A tryptophan on a loop of the target, an HTH LuxR-type domain-containing protein from Alphaproteobacteria, lies amid the side chains of a designed nanobody. All structures and changes in binding described here are computational estimates, not measurements.

Target: MTAQFALDESAGLKGQGNSVAGCARWPINLYDVMTPRQLEIMLLLCEGMVNKQIAYELDVSIATIKVHIRNAITRLGAKNRTNAVAIVAANSAIFRNAAG

Starting nanobody: QVQLQESGGGLVQAGGSLKLSCTASGLTSNTKALGWFRQIARKKREFVASISLLNGRTNYLDSVKGRFIISRDDAKNTLYLQMNSLKPEDTAVYYCAANVMVVIGGLIEFEDYWGQGTQVTVSS

Structure prediction before any mutation:
């Protein structure tokens, strides 16, 4: 069961009031950031695949791939596709473990 | 930035009920979850309940499952914790919390935001 596969990267900041009070663990699943399909597509983008290649690999339309990418950009709070890919690549240990 | 304010705490007899409220402001798409934590005297703050803002998935501390119900009124940006069948061991300061994803230097980090807390005291 993957319910225990949570991000253990709760912020290490300590604080009072509206800042981190330290050590509390949220049961956050990486799929609270983006859907499994969005993550799958983002990881393929990080490997250098273009939309057509990803659509072929996943046996879906290019239009479907574009929708998933747009939604992933939004959920990451990214400025654009290039920024979203950079974020996922820079945090790949977290994201690849979830996909793997 | 996220600001949180709790209300609804008080003194209640064992077996009784209380409903906590938390008004939230400054929520963005980066706010991934809202929840409740509690601090029993001389102990670390512990998770009680959460609700995902992406998909509505809830999680509960095992000892409160079936007794506590987390819910949200999206129109009022208000989080609730209905606490039923209260026991003396539920006595604590209860904190509303928000878990916010941020990107700092290209790295994903999570920040927690907290209210000031509301005391719940359950007498035998």
């Amino acid at each position: 069961m993957t319910a225990q596969f949570a991000l253990d990267e709760s912020a290490g900041l300590k604080g009072q009031g509206n800042s981190v009070a330290g050590c509390a663990r949220w049961p956050i699943n990486l799929y609270d950031v983006m859907t499994p399909r969005q993550l799958e597509i983002m990881l393929l983008l990080c490997e250098g695949m273009v939309n057509k290649q990803i659509a072929y690999e996943l046996d879906v339309s290019i239009a479907t791939i574009k929708v998933h990418i747009r939604n992933a950009i939004t959920r990451l709070g990214a400025k654009n596709r290039t920024n979203a890919v950079a974020i996922v690549a820079a945090n790949s240990a977290i994201f690849r473990n979830a996909a793997g | 930035q996220v600001q949180l304010q709790e209300s609804g705490g008080g003194l209640v007899q064992a077996g009784g009920s209380l409903k906590l409220s938390c008004t939230a402001s400054g929520l963005t798409s980066n706010t991934k979850a809202l929840g409740w934590f509690r601090q029993i005297a001389r102990k670390k703050r512990e998770f009680v309940a959460s609700i995902s803002l992406l998909n509505g998935r809830t999680n509960y501390l095992d000892s409160v499952k079936g007794r506590f119900i987390i819910s949200r009124d999206d129109a009022k940006n208000t989080l609730y914790l209905q606490m039923n069948s209260l026991k003396p061991e539920d006595t604590a300061v209860y904190y509303c919390a928000a878990n916010v994803m941020v990107v700092i230097g290209g790295l994903i980090e999570f920040e927690d935001y907290w209210g000031q807390g509301t005391q719940v005291t359950v007498s035998s």

Residues are numbered sequentially along each chain, without an antibody scheme. Mutations are always in the nanobody and are made on the current lead, the best design so far.

## Trial 1

Problem: In CDR3, A97 rests against target W26 and V103 against target I87. How does A97M + V103S change predicted binding?

Solution: It erodes it, and no reliable pose emerges. Methionine may crowd W26, or serine may weaken a hydrophobic contact; the trial cannot separate these.

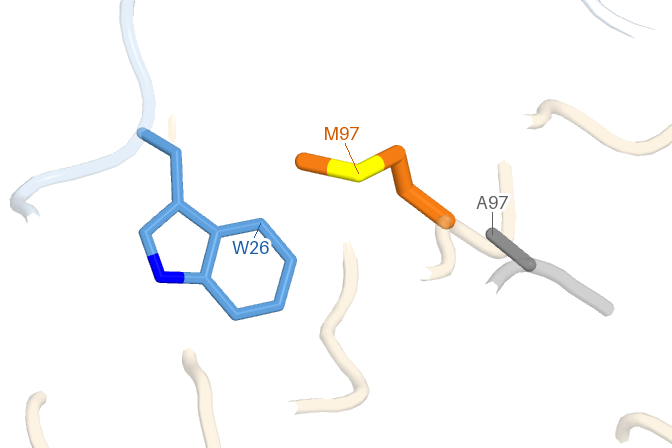
A97M near W26, with the old side chain gray, the new one orange and target residues blue. The close-ups each come from a single predicted structure, whose polar contacts are dashed; the text goes by what most predictions agree on, which may be fewer bonds.

## Trial 2

Problem: G35 in CDR1 grazes target W26. Is G35Y predicted to be beneficial, detrimental or neutral?

Solution: Detrimental. The model cannot place the variant confidently, perhaps because there is little room for a side chain here.

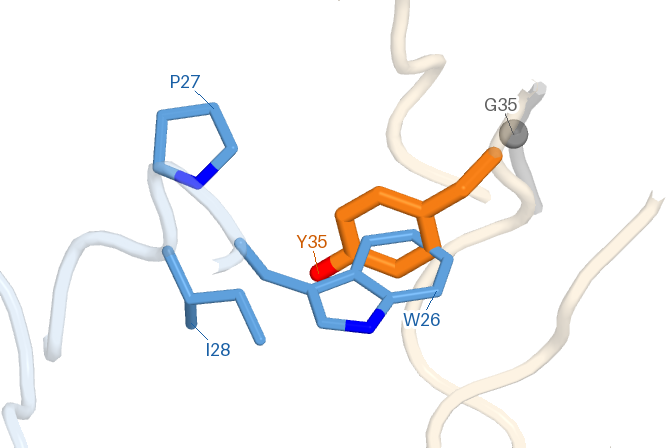
G35Y, laid onto the earlier pose, near target W26, P27 and I28.

## Trial 3

Problem: N30 in CDR1 lightly touches target L76 and G77. Does N30Q leave predicted binding unchanged?

Solution: No, it goes up, and N30Q joins the current lead. The pose shifts, Q30 brushes target T74 through G77, and nanobody D112 meets target C23. The longer reach may help, though such light contacts explain little.

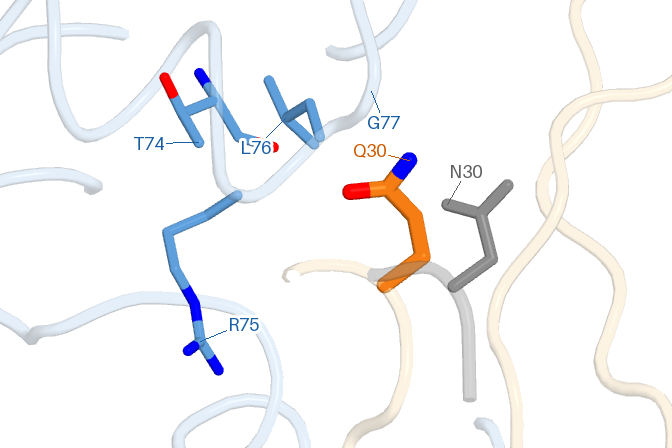
N30Q beside target T74, R75, L76 and G77.

## Trial 4

Problem: F110 in CDR3 skims target A3 and V33. True or false: F110T is predicted to bind less tightly than the current lead.

Solution: True, and its pose is uncertain. Those faint contacts hardly explain the loss; the ring may support CDR3's shape.

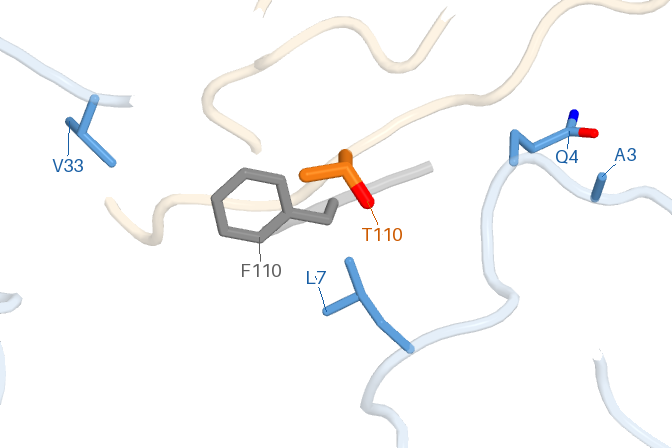
F110T with target A3, Q4, L7 and V33.

## Trial 5

Problem: S52 in CDR2 hydrogen-bonds to target D32. Is S52Y a predicted improvement?

Solution: No, it is on par and is not kept. In a shifted pose, tyrosine lies against target P27, I28 and D32 and bonds to P27's backbone, while nanobody N55 bonds to D32. These gains may merely offset the cost of fitting a large ring.

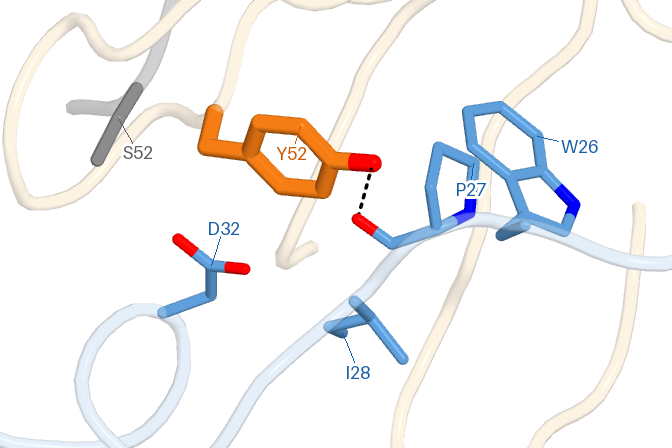
S52Y among target W26, P27, I28 and D32.

## Trial 6

Problem: A33 in CDR1 sits against target W26 and I28, and L107 in CDR3 grazes target A90 and N91. Is predicted binding lost with A33D + L107W?

Solution: Yes, it declines, with no dependable pose. A charge against hydrophobic residues is a plausible cause, but the bulky tryptophan could also contribute.

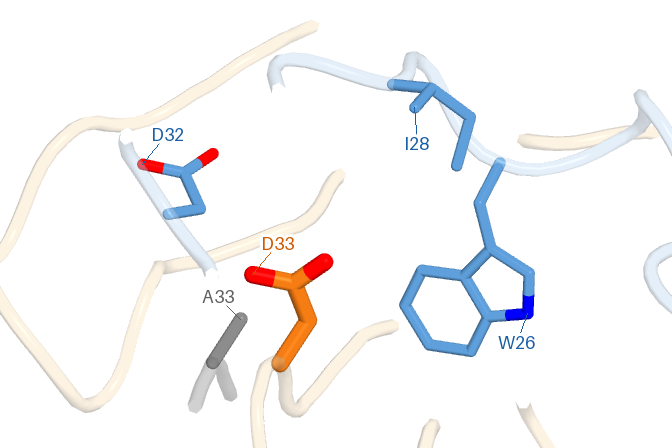
A33D near target W26, I28 and D32.

## Trial 7

Problem: G35 grazes target W26. I108 in CDR3 nestles against target I87, N91 and F95, its backbone bonding to N91. What does G35D + I108L do to predicted binding?

Solution: It erodes it severely, leaving no credible pose. Aspartate may be buried unfavorably, and leucine's different branching may fit poorly; neither is tested alone.

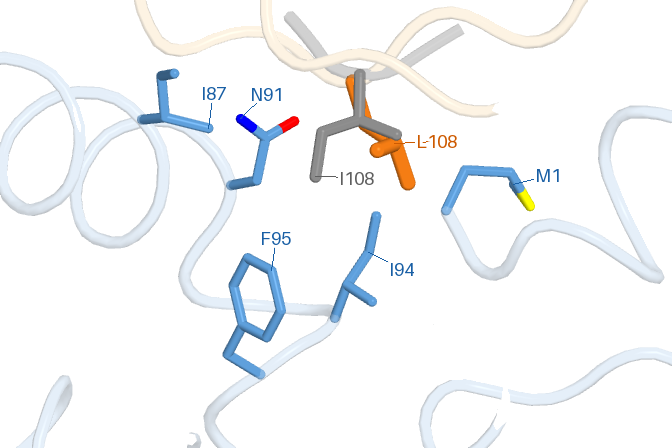
I108L, laid onto the earlier pose, near target I87, N91 and F95.

## Trial 8

Problem: S52 still hydrogen-bonds to target D32. Which label fits the prediction for S52A: beneficial, detrimental or neutral?

Solution: Beneficial, so S52A is carried forward. Alanine rests against D32 as the pose shifts. Nanobody N55 bonds to D32, and R57 to target P27's backbone. Both bonds also appear with tyrosine, so alanine may win by allowing them without added bulk.

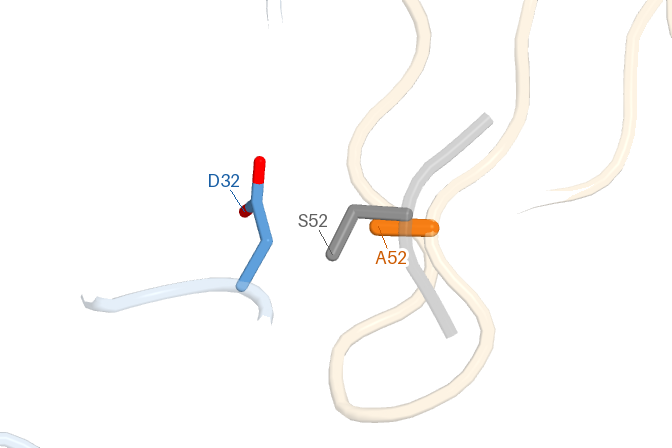
S52A beside target D32.

## Trial 9

Problem: I108 contacts target I87, N91 and F95, with a backbone bond to N91. Does predicted binding stay the same with I108P?

Solution: No, it goes down. In a shifted pose, proline keeps only the packing against N91. It lacks a backbone NH and covers less hydrophobic surface, which probably explains the drop.

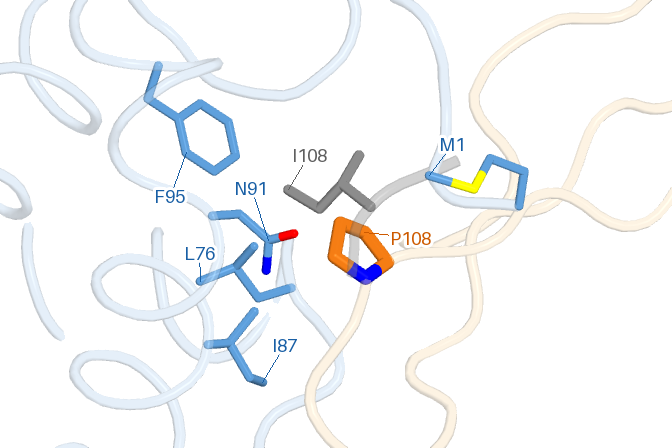
I108P with target L76, I87, N91 and F95.

## Trial 10

Problem: S29 in CDR1 touches target T74 and bonds to its backbone. True or false: S29F weakens predicted binding.

Solution: False; it is roughly equal, and S29 stays. The pose shifts, and phenylalanine touches T74 without the bond. A new bond from nanobody Q30 to target R75's backbone may compensate.

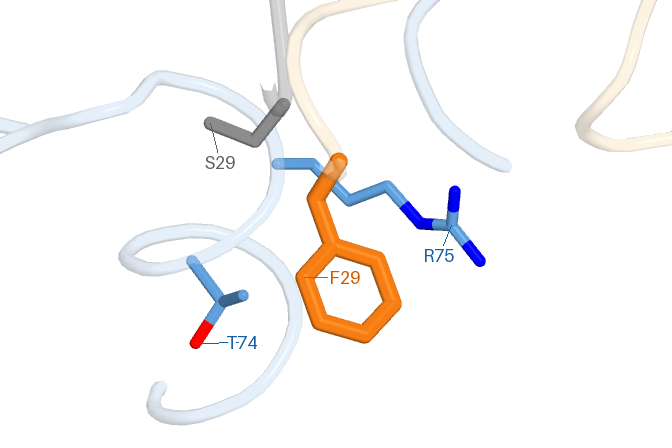
S29F near target T74 and R75.

## Trial 11

Problem: G35 makes only glancing contact with target W26. Is G35L expected to improve on the current lead?

Solution: No, it is a step backward. Leucine presses on W26, but the pose moves: nanobody F37 loses W26, and N59 loses target P27. As with tyrosine, added bulk seems to disrupt the fit.

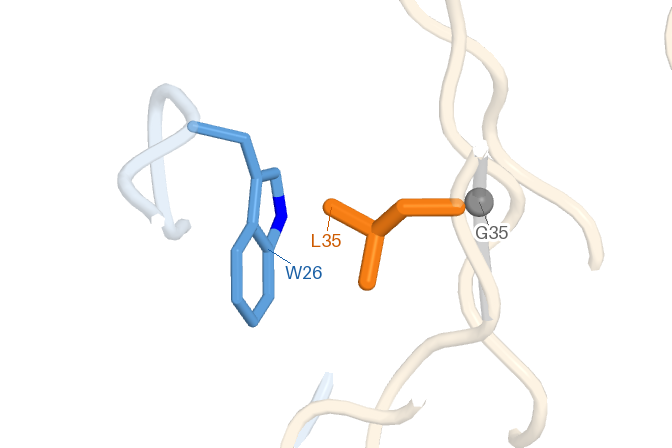
G35L beside target W26, with the old binder laid onto the new pose.

## Trial 12

Problem: G35 grazes target W26, and Y113 in CDR3 leans on target K14. Does G35A + Y113R cost predicted binding?

Solution: Yes, it declines. Alanine reaches W26, but the pose shifts, and nanobody S50 loses its packing and D112 its hydrogen bond there. Arginine finds no steady partner. Crowding at W26, repulsion from K14 or both could be responsible.

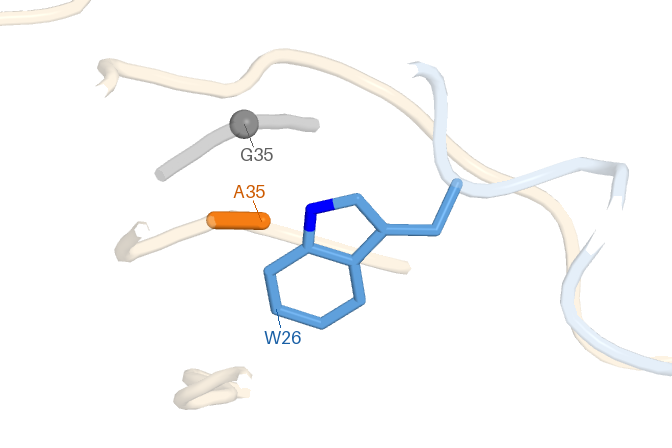
G35A next to target W26.

## Trial 13

Problem: Nanobody K32 in CDR1 touches target V33 and bonds to target R75's backbone, close to that arginine's positive charge. How does K32E affect predicted binding?

Solution: It erodes it, although glutamate keeps the V33 contact and forms a salt bridge with R75. Nanobody S29 loses its bond to target T74. Possibly the bridge does not repay the cost of shielding a carboxylate from water.

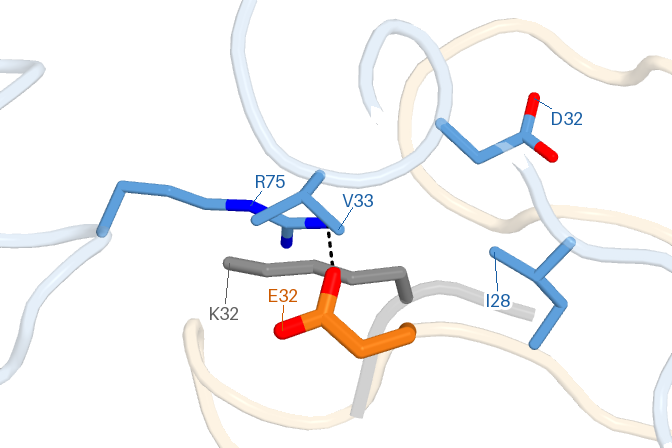
K32E with target I28, D32, V33 and R75.

## Trial 14

Problem: Nanobody A33 rests on target W26 and I28. Is the predicted effect of A33W beneficial, detrimental or neutral?

Solution: Neutral, so alanine stays. Tryptophan adds contacts with target D32 and V33, including a hydrogen bond to D32. Nanobody R57 and N59 lose their bonds to target P27's backbone, which may cancel the gain.

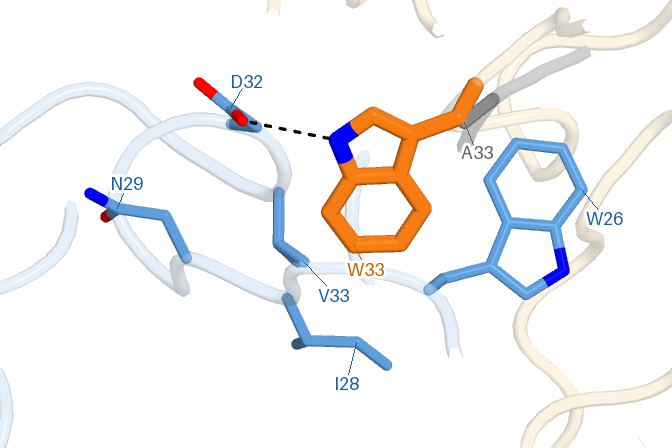
A33W among target W26, I28, D32 and V33.

## Trial 15

Problem: Nanobody K32 contacts target V33 and R75, and E111 in CDR3 forms a salt bridge with target K14. Does K32I + E111V leave predicted binding unchanged?

Solution: No, it rises sharply, and both mutations enter the current lead. In a shifted pose, isoleucine fits against target I28, D32 and V33, while valine just brushes target L13. Nanobody Q30 and T31 gain bonds to R75's backbone. This largely hydrophobic spot may prefer isoleucine to either charge, but neither mutation can be credited alone.

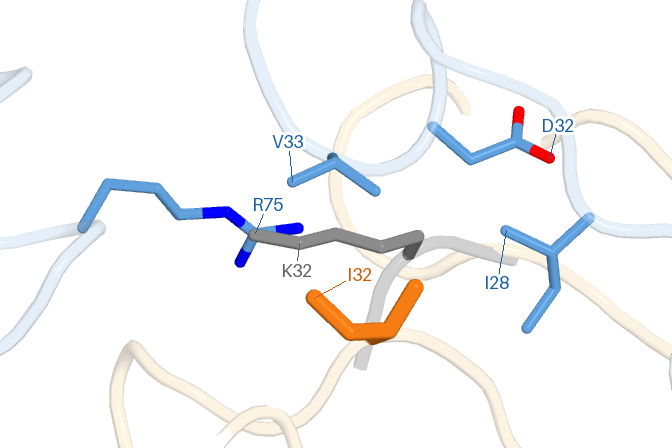
K32I with target I28, D32, V33 and R75.

## Trial 16

Problem: S29 now touches target T74, and its backbone bonds to target R75. True or false: S29Q is predicted to bind less tightly than the current lead.

Solution: False; it is roughly equal and is not kept. Glutamine retains both contacts, though the pose shifts and nanobody T31 loses its bond to R75. As with phenylalanine, side-chain identity seems to matter little here.

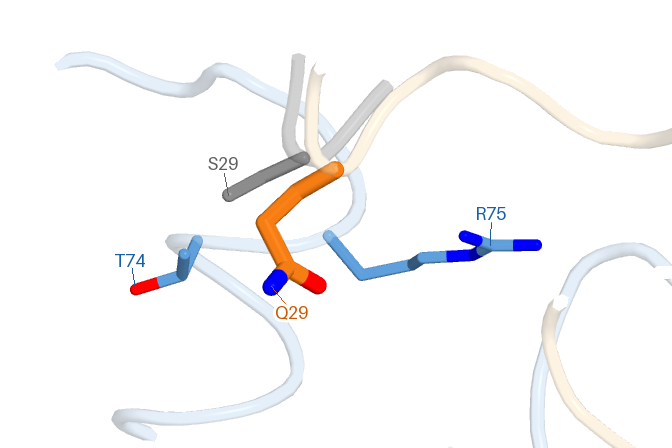
S29Q beside target T74 and R75.

## What the target wants

The best design combines N30Q + K32I + S52A + E111V. It has a confidently modelled interface and is predicted to bind far better than the starting nanobody.

Final nanobody: QVQLQESGGGLVQAGGSLKLSCTASGLTSQTIALGWFRQIARKKREFVASIALLNGRTNYLDSVKGRFIISRDDAKNTLYLQMNSLKPEDTAVYYCAANVMVVIGGLIEFVDYWGQGTQVTVSS

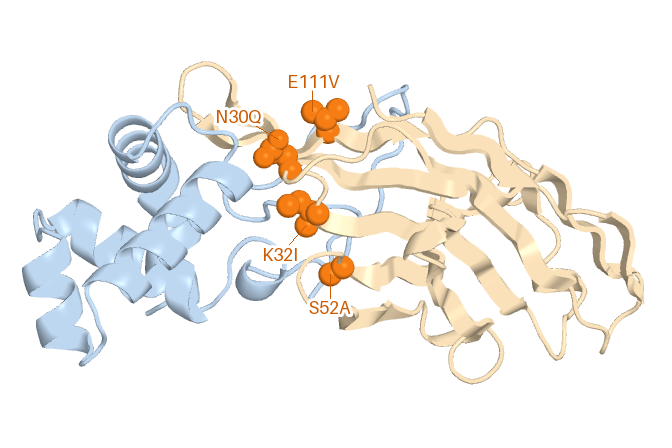
The final complex, with the target pale blue, the nanobody pale orange and the changed side chains as orange spheres.

The predictions favor preserving the pocket around target W26, formed by nanobody A33, F37, S50, A97, N99 and D112, with glycine at 35. They also favor hydrophobic I108 against target I87 and F95, its backbone bonded to N91, and an aromatic ring at nanobody 110.

Near target D32, the preferred arrangement is a small alanine at nanobody 52, with N55 and R57 supplying polar contacts. In CDR1, it is glutamine at 30, bonding to the backbone of target T74 and R75, and isoleucine at 32, supported only in combination with V111. Nanobody position 29 appears tolerant.

The predictions argue against side chains at nanobody 35, glutamate at 32, proline at 108 and threonine at 110. Extra contacts alone are not enough, since large rings at 33 and 52 add them without a computed gain.